Student: The target is a SEC-C domain-containing protein from a Tissierellia bacterium: MKIIETWRKKAENGSPEERNYFYAYYLEEEKKAYEKLLAQYPEGFEGTVAELAQHFDLDEDVLGGFLEGINDSLKEKLSVEELELNSHIKLDIDLHSLYYNMLGAKAKWLYELPEWDALLSKEEKMSIRSSFRQDTTLRSKKIGRNDPCPCGSGKKYKYCCME

The starting antibody Fv is: VH: QVQLQESGPGLVKPSETLSLTCSVSGASDPYPYWIWIRQPAGKGLEWIGRFSKVSGAVYNPSLRSRVTMSVDTSKNQFSLKLTSVTAADTAVYYCARTDLTKGLPHFFQYWGQGTLVTVSS VL: DIQMTQSPATLSASVGDRVSITCRASQSLLFRLAWYQQKPGKAPKLLIYKLSNLASGVPSRFSGSGSGSEFTLTISSLQPDDFAIYYCQQSQGSTTTFGQGTKVEIK

A model of the two together, with the target as the first chain:
Amino acid sequence: MKIIETWRKKAENGSPEERNYFYAYYLEEEKKAYEKLLAQYPEGFEGTVAELAQHFDLDEDVLGGFLEGINDSLKEKLSVEELELNSHIKLDIDLHSLYYNMLGAKAKWLYELPEWDALLSKEEKMSIRSSFRQDTTLRSKKIGRNDPCPCGSGKKYKYCCME
Amino acid sequence: QVQLQESGPGLVKPSETLSLTCSVSGASDPYPYWIWIRQPAGKGLEWIGRFSKVSGAVYNPSLRSRVTMSVDTSKNQFSLKLTSVTAADTAVYYCARTDLTKGLPHFFQYWGQGTLVTVSS
Amino acid sequence: DIQMTQSPATLSASVGDRVSITCRASQSLLFRLAWYQQKPGKAPKLLIYKLSNLASGVPSRFSGSGSGSEFTLTISSLQPDDFAIYYCQQSQGSTTTFGQGTKVEIK
């Protein structure tokens, strides 16, 4: 059984109240997993998905969410849609990308983890944050109404992405 | 069907080491948590600790200095050692395990029948 | 470490009664809360996991509820087979703890 399907069954189905309660649970589990991952850096993880679940003390129903969420911060991306409990994976963390992506997700509970203090200096954190702010500001300020849309559609920004 | 069975001496002298083994049959989850739990007569359940081949052991802080858990995968056996025992360690000892394949990685789906260990001179 | 306190310690009831057992955590929990039933001379049996999910083979008269730091096991219509000791268990903290137990006995 695909772990992404188990995740979607819980995250996307049920009443809004059930989904919100499950999401609160996921965020707590995710935080604990990142605490451990950051504490053991530079050691990532290599093994089966089932071994990862045990290493990070995660339920089966949150594995897909965790792996999907971290995937853009890995040096070698996973094919998350294909993963099952017996699939072999490697988490090789790109530390600066991880911090940057936590900023992009507005995940304050993650990018403010004290475990970051041993990994990034104050200057490095500020550099990444400045780069993030510049990237979002640049995208907002440089796109005029008649400019091509940055999504690559070929349409003017005012017709495609200006909303 | 998963079955667990505790074995070991039923009588241990004070100050010595209590040693128990849990044998498993029928298991399909290759990466369970293994758990020891004890229960003094007429009292509640006390979690002793958990063991994982992947992440090692986590012990009850009140017992941590005296407890060791290990697994022998070639024999499908999970062991408990508790050193420097006293009469307060007299209890029924249970092994238990989780089942990730049933979505129960933190809950004790399978229990042994329990074995009484008496600490007495 | 998260402490679990059950109430009442002993509950006397008759067949057909609706009974409730409360478990209070020293810190807020979300999903890693379970209930076990134990009969004399036997190992505990998992009844409810993740707050409110019935374990396989458990009758629907059992239900779990609660949030935050207070959780309840309810038996909607007590049966002769239900006279036992009940324990809550949390695994949300770094260690696992059980409540001290609630004995449900014949009135």
């Amino acid at each position: 059984m695909k772990i992404i399907e188990t995740w979607r069954k819980k995250a996307e189905n049920g009443s809004p109240e059930e989904r919100n309660y499950f999401y609160a649970y996921y965020l707590e589990e995710e935080k604990k997993a990142y605490e451990k991952l950051l504490a053991q850096y530079p050691e990532g993880f290599e093994g089966t998905v089932a071994e990862l679940a045990q290493h990070f003390d995660l339920d089966e129903d949150v594995l897909g969410g965790f792996l999907e969420g971290i995937n853009d911060s890995l040096k070698e991306k996973l094919s998350v849609e294909e993963l099952e409990l017996n699939s072999h994976i490697k988490l090789d963390i790109d530390l600066h990308s991880l911090y940057y992506n936590m900023l992009g997700a507005k995940a304050k509970w993650l990018y403010e983890l004290p475990e970051w203090d041993a990994l990034l200096s104050k200057e490095e954190k500020m550099s990444i944050r400045s780069s993030f702010r510049q990237d979002t500001t640049l995208r907002s300020k440089k796109i005029g109404r008649n400019d091509p849309c940055p999504c690559g559609s070929g349409k003017k920004y005012k017709y495609c992405c200006m909303e | 069907q998963v079955q667990l069975q505790e074995s070991g001496p039923g009588l241990v002298k004070p100050s010595e080491t209590l040693s128990l083994t849990c044998s498993v049959s029928g298991a399909s989850d290759p990466y369970p948590y293994w758990i020891w739990i004890r229960q003094p007569a007429g009292k509640g359940l006390e979690w002793i600790g958990r063991f994982s081949k992947v992440s090692g052991a986590v012990y009850n802080p009140s017992l941590r200095s005296r407890v060791t858990m290990s697994v022998d995968t070639s024999k499908n056996q999970f062991s408990l050692k508790l050193t420097s025992v006293t009469a307060a360690d007299t209890a029924v000892y249970y092994c238990a395990r989780t089942d990730l394949t049933k979505g129960l990685p933190h809950f004790f789906q399978y229990w042994g029948q329990g074995t009484l260990v008496t600490v007495s001179s | 470490d998260i402490q679990m306190t059950q109430s009442p310690a002993t509950l006397s009831a008759s067949v057909g009664d609706r009974v409730s057992i409360t478990c209070r955590a020293s810190q807020s929990l979300l999903f890693r809360l379970a209930w076990y039933q134990q009969k004399p001379g036997k190992a505990p049996k998992l009844l409810i996991y993740k707050l409110s999910n019935l374990a396989s083979g458990v009758p629907s008269r059992f239900s779990g509820s609660g949030s935050g730091s207070e959780f309840t096991l309810t038996i909607s219509s007590l049966q002769p087979d239900d006279f036992a000791i009940y324990y809550c268990q949390q695994s949300q903290g770094s260690t696992t703890t059980f409540g001290q137990g609630t004995k449900v006995e014949i009135k």

Where do they meet?

Tutor: On a largely helical, acidic surface. The light chain covers the target's Tyr21, Phe22 and Tyr25, the heavy chain surrounds Gln54, and both reach the stretch from Asp57 to Asp61. Structures and outcomes here are all computed, with no measurements behind them. Antibody residues are marked heavy or light and numbered sequentially along each chain; unmarked ones are the target's. Each round edits the best design so far, the parent.

Student: The first round puts leucine in place of heavy Ser55, which grazes Gln54 and His55. Is that a predicted improvement or regression?

Tutor: A large regression, with no reliable pose. Such faint contacts hardly explain it, though leucine may be too bulky here. The parent stays.

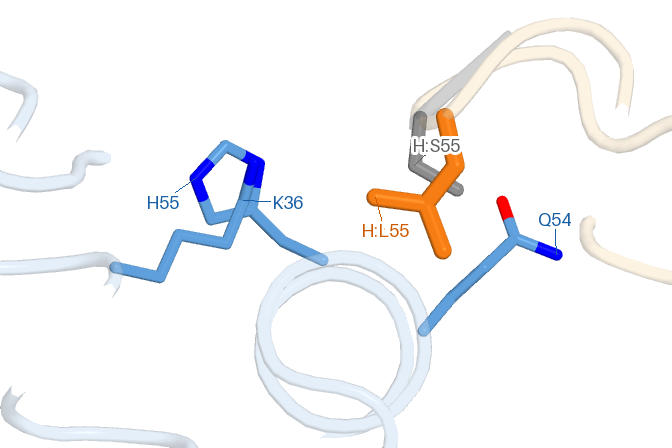
Leucine in place of heavy Ser55 near Gln54 and His55, with the old side chain gray, the new orange and target residues blue. Dashes in these pictures mark polar contacts in a single prediction; the description keeps to bonds found in a majority of the models.

Student: Next come histidine in place of heavy Val54, serine in place of light Phe31 and isoleucine in place of light Lys50. The valine rests on Glu51, Gln54 and His55, the phenylalanine on Tyr21, Phe22 and Tyr25, and the lysine pairs with Asp59 and Asp61 near Lys10. How should this variant rank?

Tutor: Far below the parent in predicted binding, so it is dropped. No dependable pose emerges. Lost aromatic packing and salt bridges are plausible causes, but no edit is isolated.

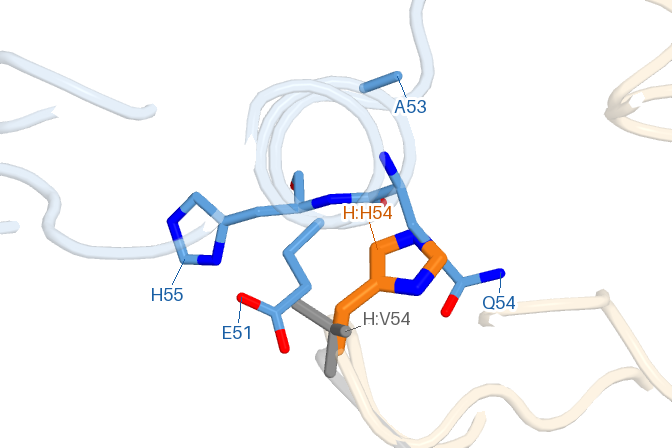
Histidine in place of heavy Val54, laid onto the earlier pose beside Glu51, Gln54 and His55.

Student: Take tyrosine in place of light Phe31, against those same aromatic residues. Would it be preferred?

Tutor: Yes, it is predicted to bind better and becomes the parent. The ring keeps the same partners, so the contacts don't explain the gain. Its hydroxyl may suit the patch's polar edge.

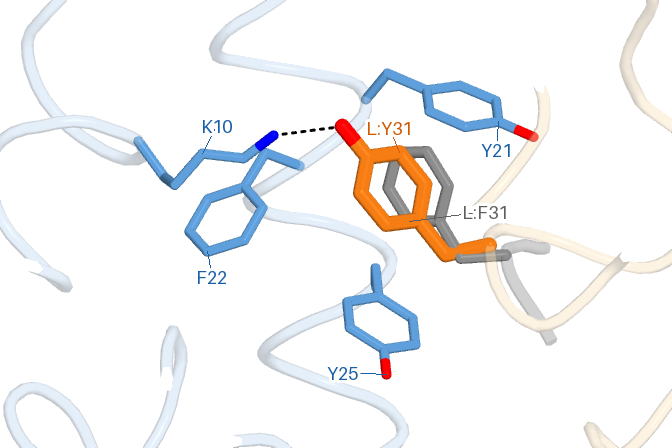
Tyrosine in place of light Phe31, with Tyr21, Phe22 and Tyr25.

Student: Now arginine in place of heavy Pro105, phenylalanine in place of light Leu30 and arginine in place of light Gln92. The proline touches Asp59, the leucine lies on Tyr21, Ala24 and Tyr25, and the glutamine makes a backbone hydrogen bond with Lys32. Does this outperform the parent?

Tutor: Yes, in the predictions, and all three carry forward. Heavy Arg105 lies against Gln54, light Phe30 extends its packing to Glu28, and light Arg92 forms a salt bridge with Glu28 despite Lys32's nearby positive charge. Broader packing and charge pairing may both help, but the credit can't be divided.

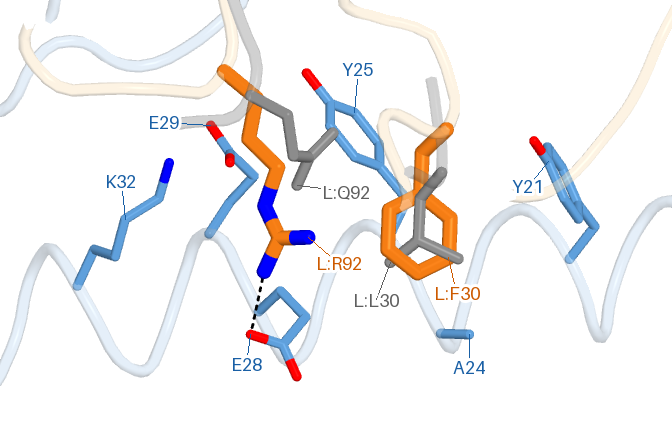
Phenylalanine in place of light Leu30 and arginine in place of light Gln92, with Tyr21, Tyr25, Glu28 and Lys32.

Student: What is the predicted effect of asparagine in place of heavy Lys102, which has no lasting target contact?

Tutor: Neutral, so the parent stays. Asparagine finds no steady partner either. Contacts around Asp59 reshuffle, but this side chain seems to contribute little.

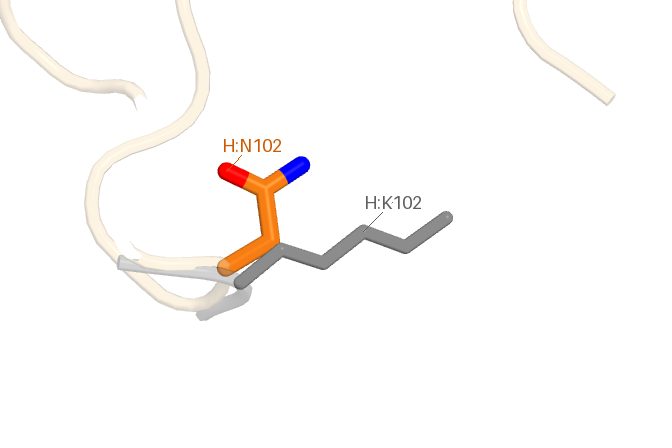
Asparagine in place of heavy Lys102, with no target residue close enough to draw.

Student: Consider glutamate in place of light Phe30, which spans Tyr21, Ala24, Tyr25 and Glu28. What affinity change is expected?

Tutor: A large decrease, and the edit is dropped. Glutamate pairs with Lys32, but sits near the like-charged Glu28 and loses the aromatic packing and a backbone hydrogen bond with Tyr21. The new salt bridge apparently can't repay that.

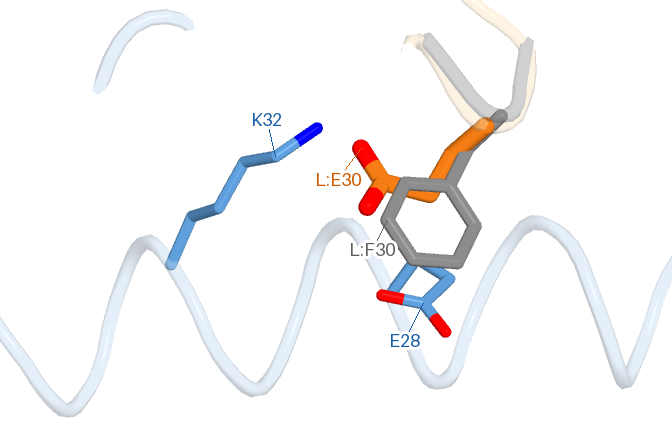
Glutamate in place of light Phe30 near Glu28 and Lys32, with the old binder laid onto the new pose.

Student: And glutamate in place of heavy Thr101, which doesn't consistently touch the target: a modelled improvement or regression?

Tutor: Neither; it is on par, and the parent stays. The glutamate makes no steady contact, which is probably why its charge is tolerated.

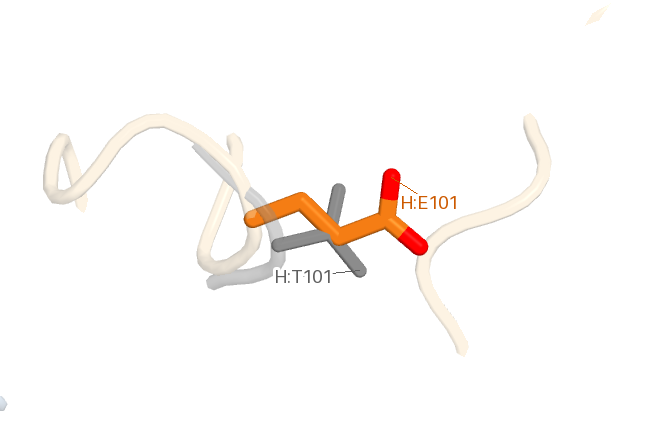
Glutamate in place of heavy Thr101, with no target residue within drawing range.

Student: Next are threonine in place of heavy Tyr33, histidine in place of light Lys50 and asparagine in place of light Arg92. The tyrosine hydrogen-bonds to Asp57 and Gln54's backbone, the lysine pairs with Asp59 and Asp61, and the arginine with Glu28. Where does this rank?

Tutor: Far below the parent in the predictions, without a trustworthy pose, so nothing is kept. Removing a ring and positive charges together may cost too many anchors on this acidic surface.

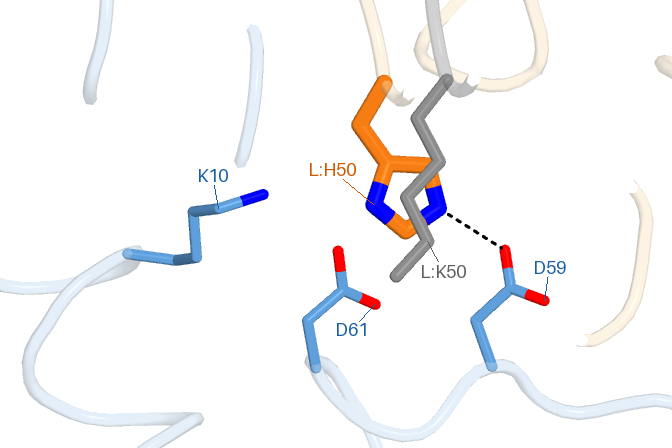
Histidine in place of light Lys50, with Lys10, Asp59 and Asp61.

Student: Now phenylalanine in place of light Tyr31, glutamine in place of light Arg92 and serine in place of light Gly93. The tyrosine sits on the aromatic patch, the arginine pairs with Glu28, and the glycine has no steady partner. Would this be preferred?

Tutor: No, the parent is predicted to bind far better and stays. The ring keeps its partners and serine finds none, but the Glu28 salt bridge disappears, as does light Phe30's packing there. That may matter, alongside undoing the earlier tyrosine gain.

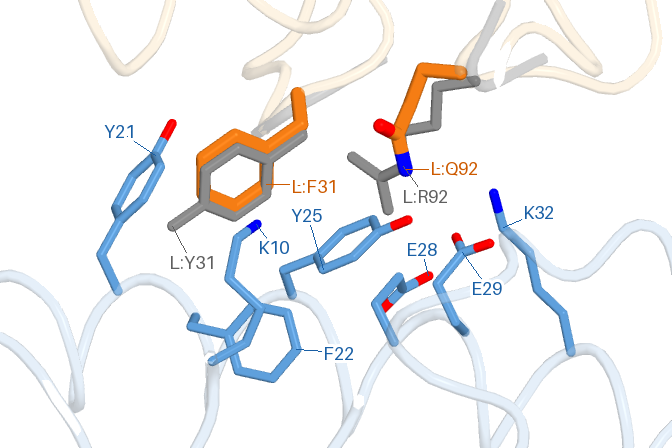
Phenylalanine in place of light Tyr31 and glutamine in place of light Arg92, with Tyr21, Phe22, Tyr25 and Glu28.

Student: Then valine in place of heavy Leu100, asparagine in place of heavy Gly103 and, again, serine in place of light Gly93. The leucine touches Ala50, heavy Gly103 skims Asp59 and Glu60, and light Gly93 holds nothing steadily. Does this outperform the parent?

Tutor: Yes, it is computed to bind better, and all three are kept. Valine meets Glu60, asparagine hydrogen-bonds to Asp61, and serine still has no partner. Heavy Arg105 also pairs with Glu60. A closer fit to the acidic stretch is plausible, though no edit is tested alone.

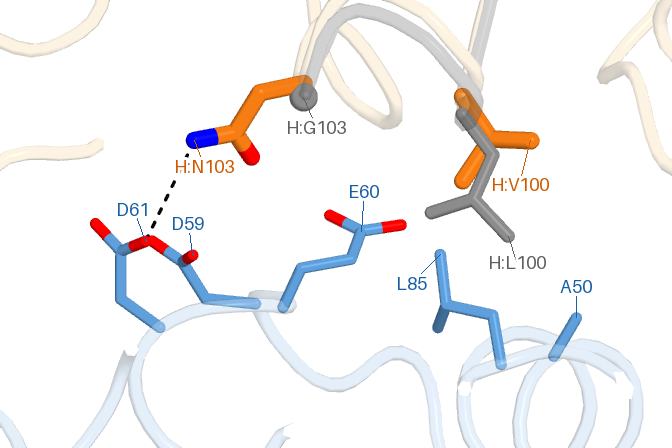
Valine in place of heavy Leu100 and asparagine in place of heavy Gly103, with Ala50, Glu60 and Asp61.

Student: What about tyrosine in place of heavy Arg105? Besides pairing with Glu60, that arginine touches Ala53 and Gln54 and hydrogen-bonds to Ala50's backbone. What is the predicted effect?

Tutor: Positive, making this the parent. Tyrosine packs against Ala53, Asp59 and Glu60. The salt bridge goes, as do some hydrogen bonds from the first heavy-chain loop, so the ring's fit may matter more than charge here.

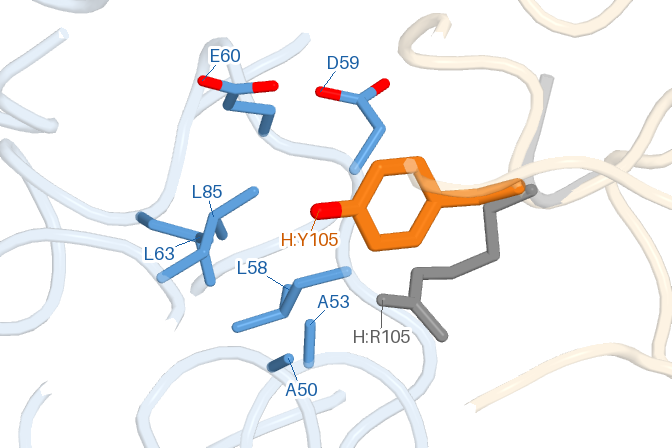
Tyrosine in place of heavy Arg105, with Ala53, Asp59 and Glu60.

Student: What affinity change is expected with glutamine in place of heavy Asn103, which touches Glu60 and hydrogen-bonds to Asp61?

Tutor: None to speak of, so asparagine stays. The longer amide bonds to Glu60 instead, suggesting that either acidic partner serves.

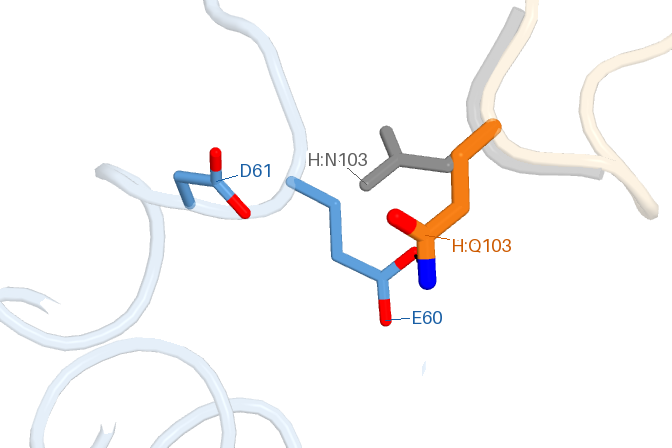
Glutamine in place of heavy Asn103, with Glu60 and Asp61.

Student: Take tyrosine in place of light Arg32, which pairs with Glu29 and Asp57 and hydrogen-bonds to Tyr25 and Asp57's backbone. A predicted improvement or regression?

Tutor: A large regression, leaving no credible pose, and the parent stays. A neutral ring presumably can't replace a positive group linking acidic residues from separate parts of the target.

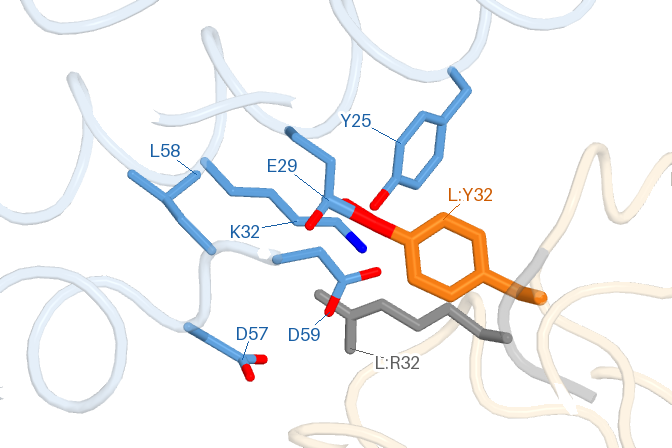
Tyrosine in place of light Arg32, with Tyr25, Glu29 and Asp57.

Student: Now isoleucine in place of heavy Arg50, asparagine in place of light Lys50 and tyrosine in place of light Arg92. Heavy Arg50 has no steady contact in this parent, while the others pair with Asp61 and Glu28 respectively. How does this rank?

Tutor: Far below the parent in modelled binding, so it is dropped. The pose is uncertain. Each edit removes a positive charge, which likely weakens attraction to this surface, though their shares are unknown.

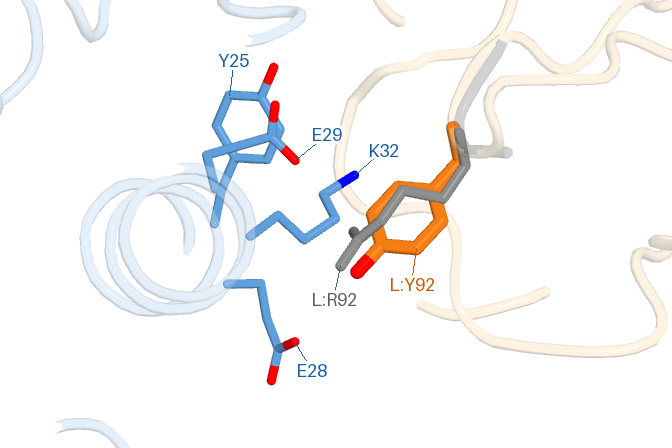
Tyrosine in place of light Arg92, laid onto the earlier pose near Glu28 and Lys32.

Student: Consider phenylalanine in place of heavy Tyr33, asparagine in place of heavy Tyr105 and leucine in place of light Arg32. The first rests on Gln54, the second on Ala53, Asp59 and Glu60, and the third bridges Glu29 and Asp57. Would this be preferred?

Tutor: No, the parent is predicted to bind better and stays. Phenylalanine still meets Gln54, but asparagine only brushes the target, and leucine packs on Tyr25 without the salt bridges. Those losses probably outweigh light Lys50's regained pairing with Asp59.

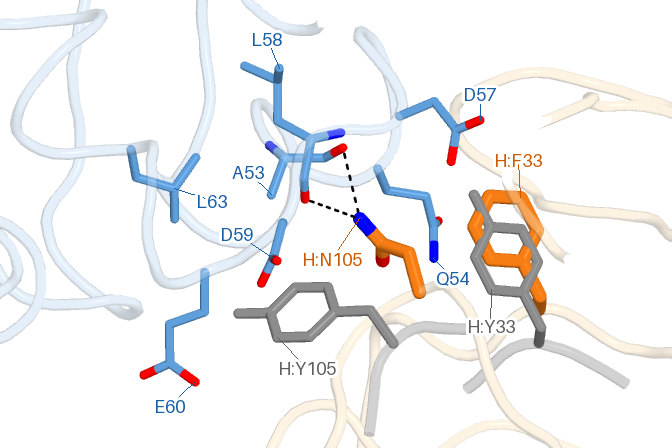
Asparagine in place of heavy Tyr105 and phenylalanine in place of heavy Tyr33, with Ala53, Gln54, Asp59 and Glu60.

Student: Which design is best overall?

Tutor: The parent from round eleven, with heavy Val100, Asn103 and Tyr105 and light Phe30, Tyr31, Arg92 and Ser93. It is predicted to bind far better than the start, with a confidently modelled interface: VH: QVQLQESGPGLVKPSETLSLTCSVSGASDPYPYWIWIRQPAGKGLEWIGRFSKVSGAVYNPSLRSRVTMSVDTSKNQFSLKLTSVTAADTAVYYCARTDVTKNLYHFFQYWGQGTLVTVSS VL: DIQMTQSPATLSASVGDRVSITCRASQSLFYRLAWYQQKPGKAPKLLIYKLSNLASGVPSRFSGSGSGSEFTLTISSLQPDDFAIYYCQQSRSSTTTFGQGTKVEIK

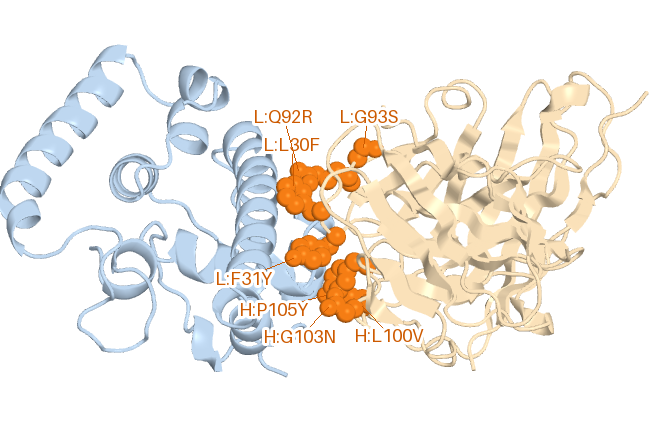
The final complex, target pale blue and binder pale orange, with side chains that differ from the start as orange spheres.

Student: So what does this target want?

Tutor: The predictions favor aromatic packing combined with well-placed positive charges. Light Phe30 and Tyr31 cover the patch around Tyr21 and Tyr25, while heavy Tyr105 beats arginine beside Ala53 and Glu60. Light Arg32 links Glu29 and Asp57. Light Lys50 and Arg92 pair with Asp61 and Glu28, although they are only ever edited in combinations. Heavy Tyr31, Tyr33, Ser52 and Val54 hold the region around Gln54. Either amide suits heavy position 103, and heavy 101 and 102 tolerate the edits tried.

They disfavor glutamate at light 30, leucine at heavy 55, and stripping away the positive charges that pair with the target's acidic residues, most clearly light Arg32.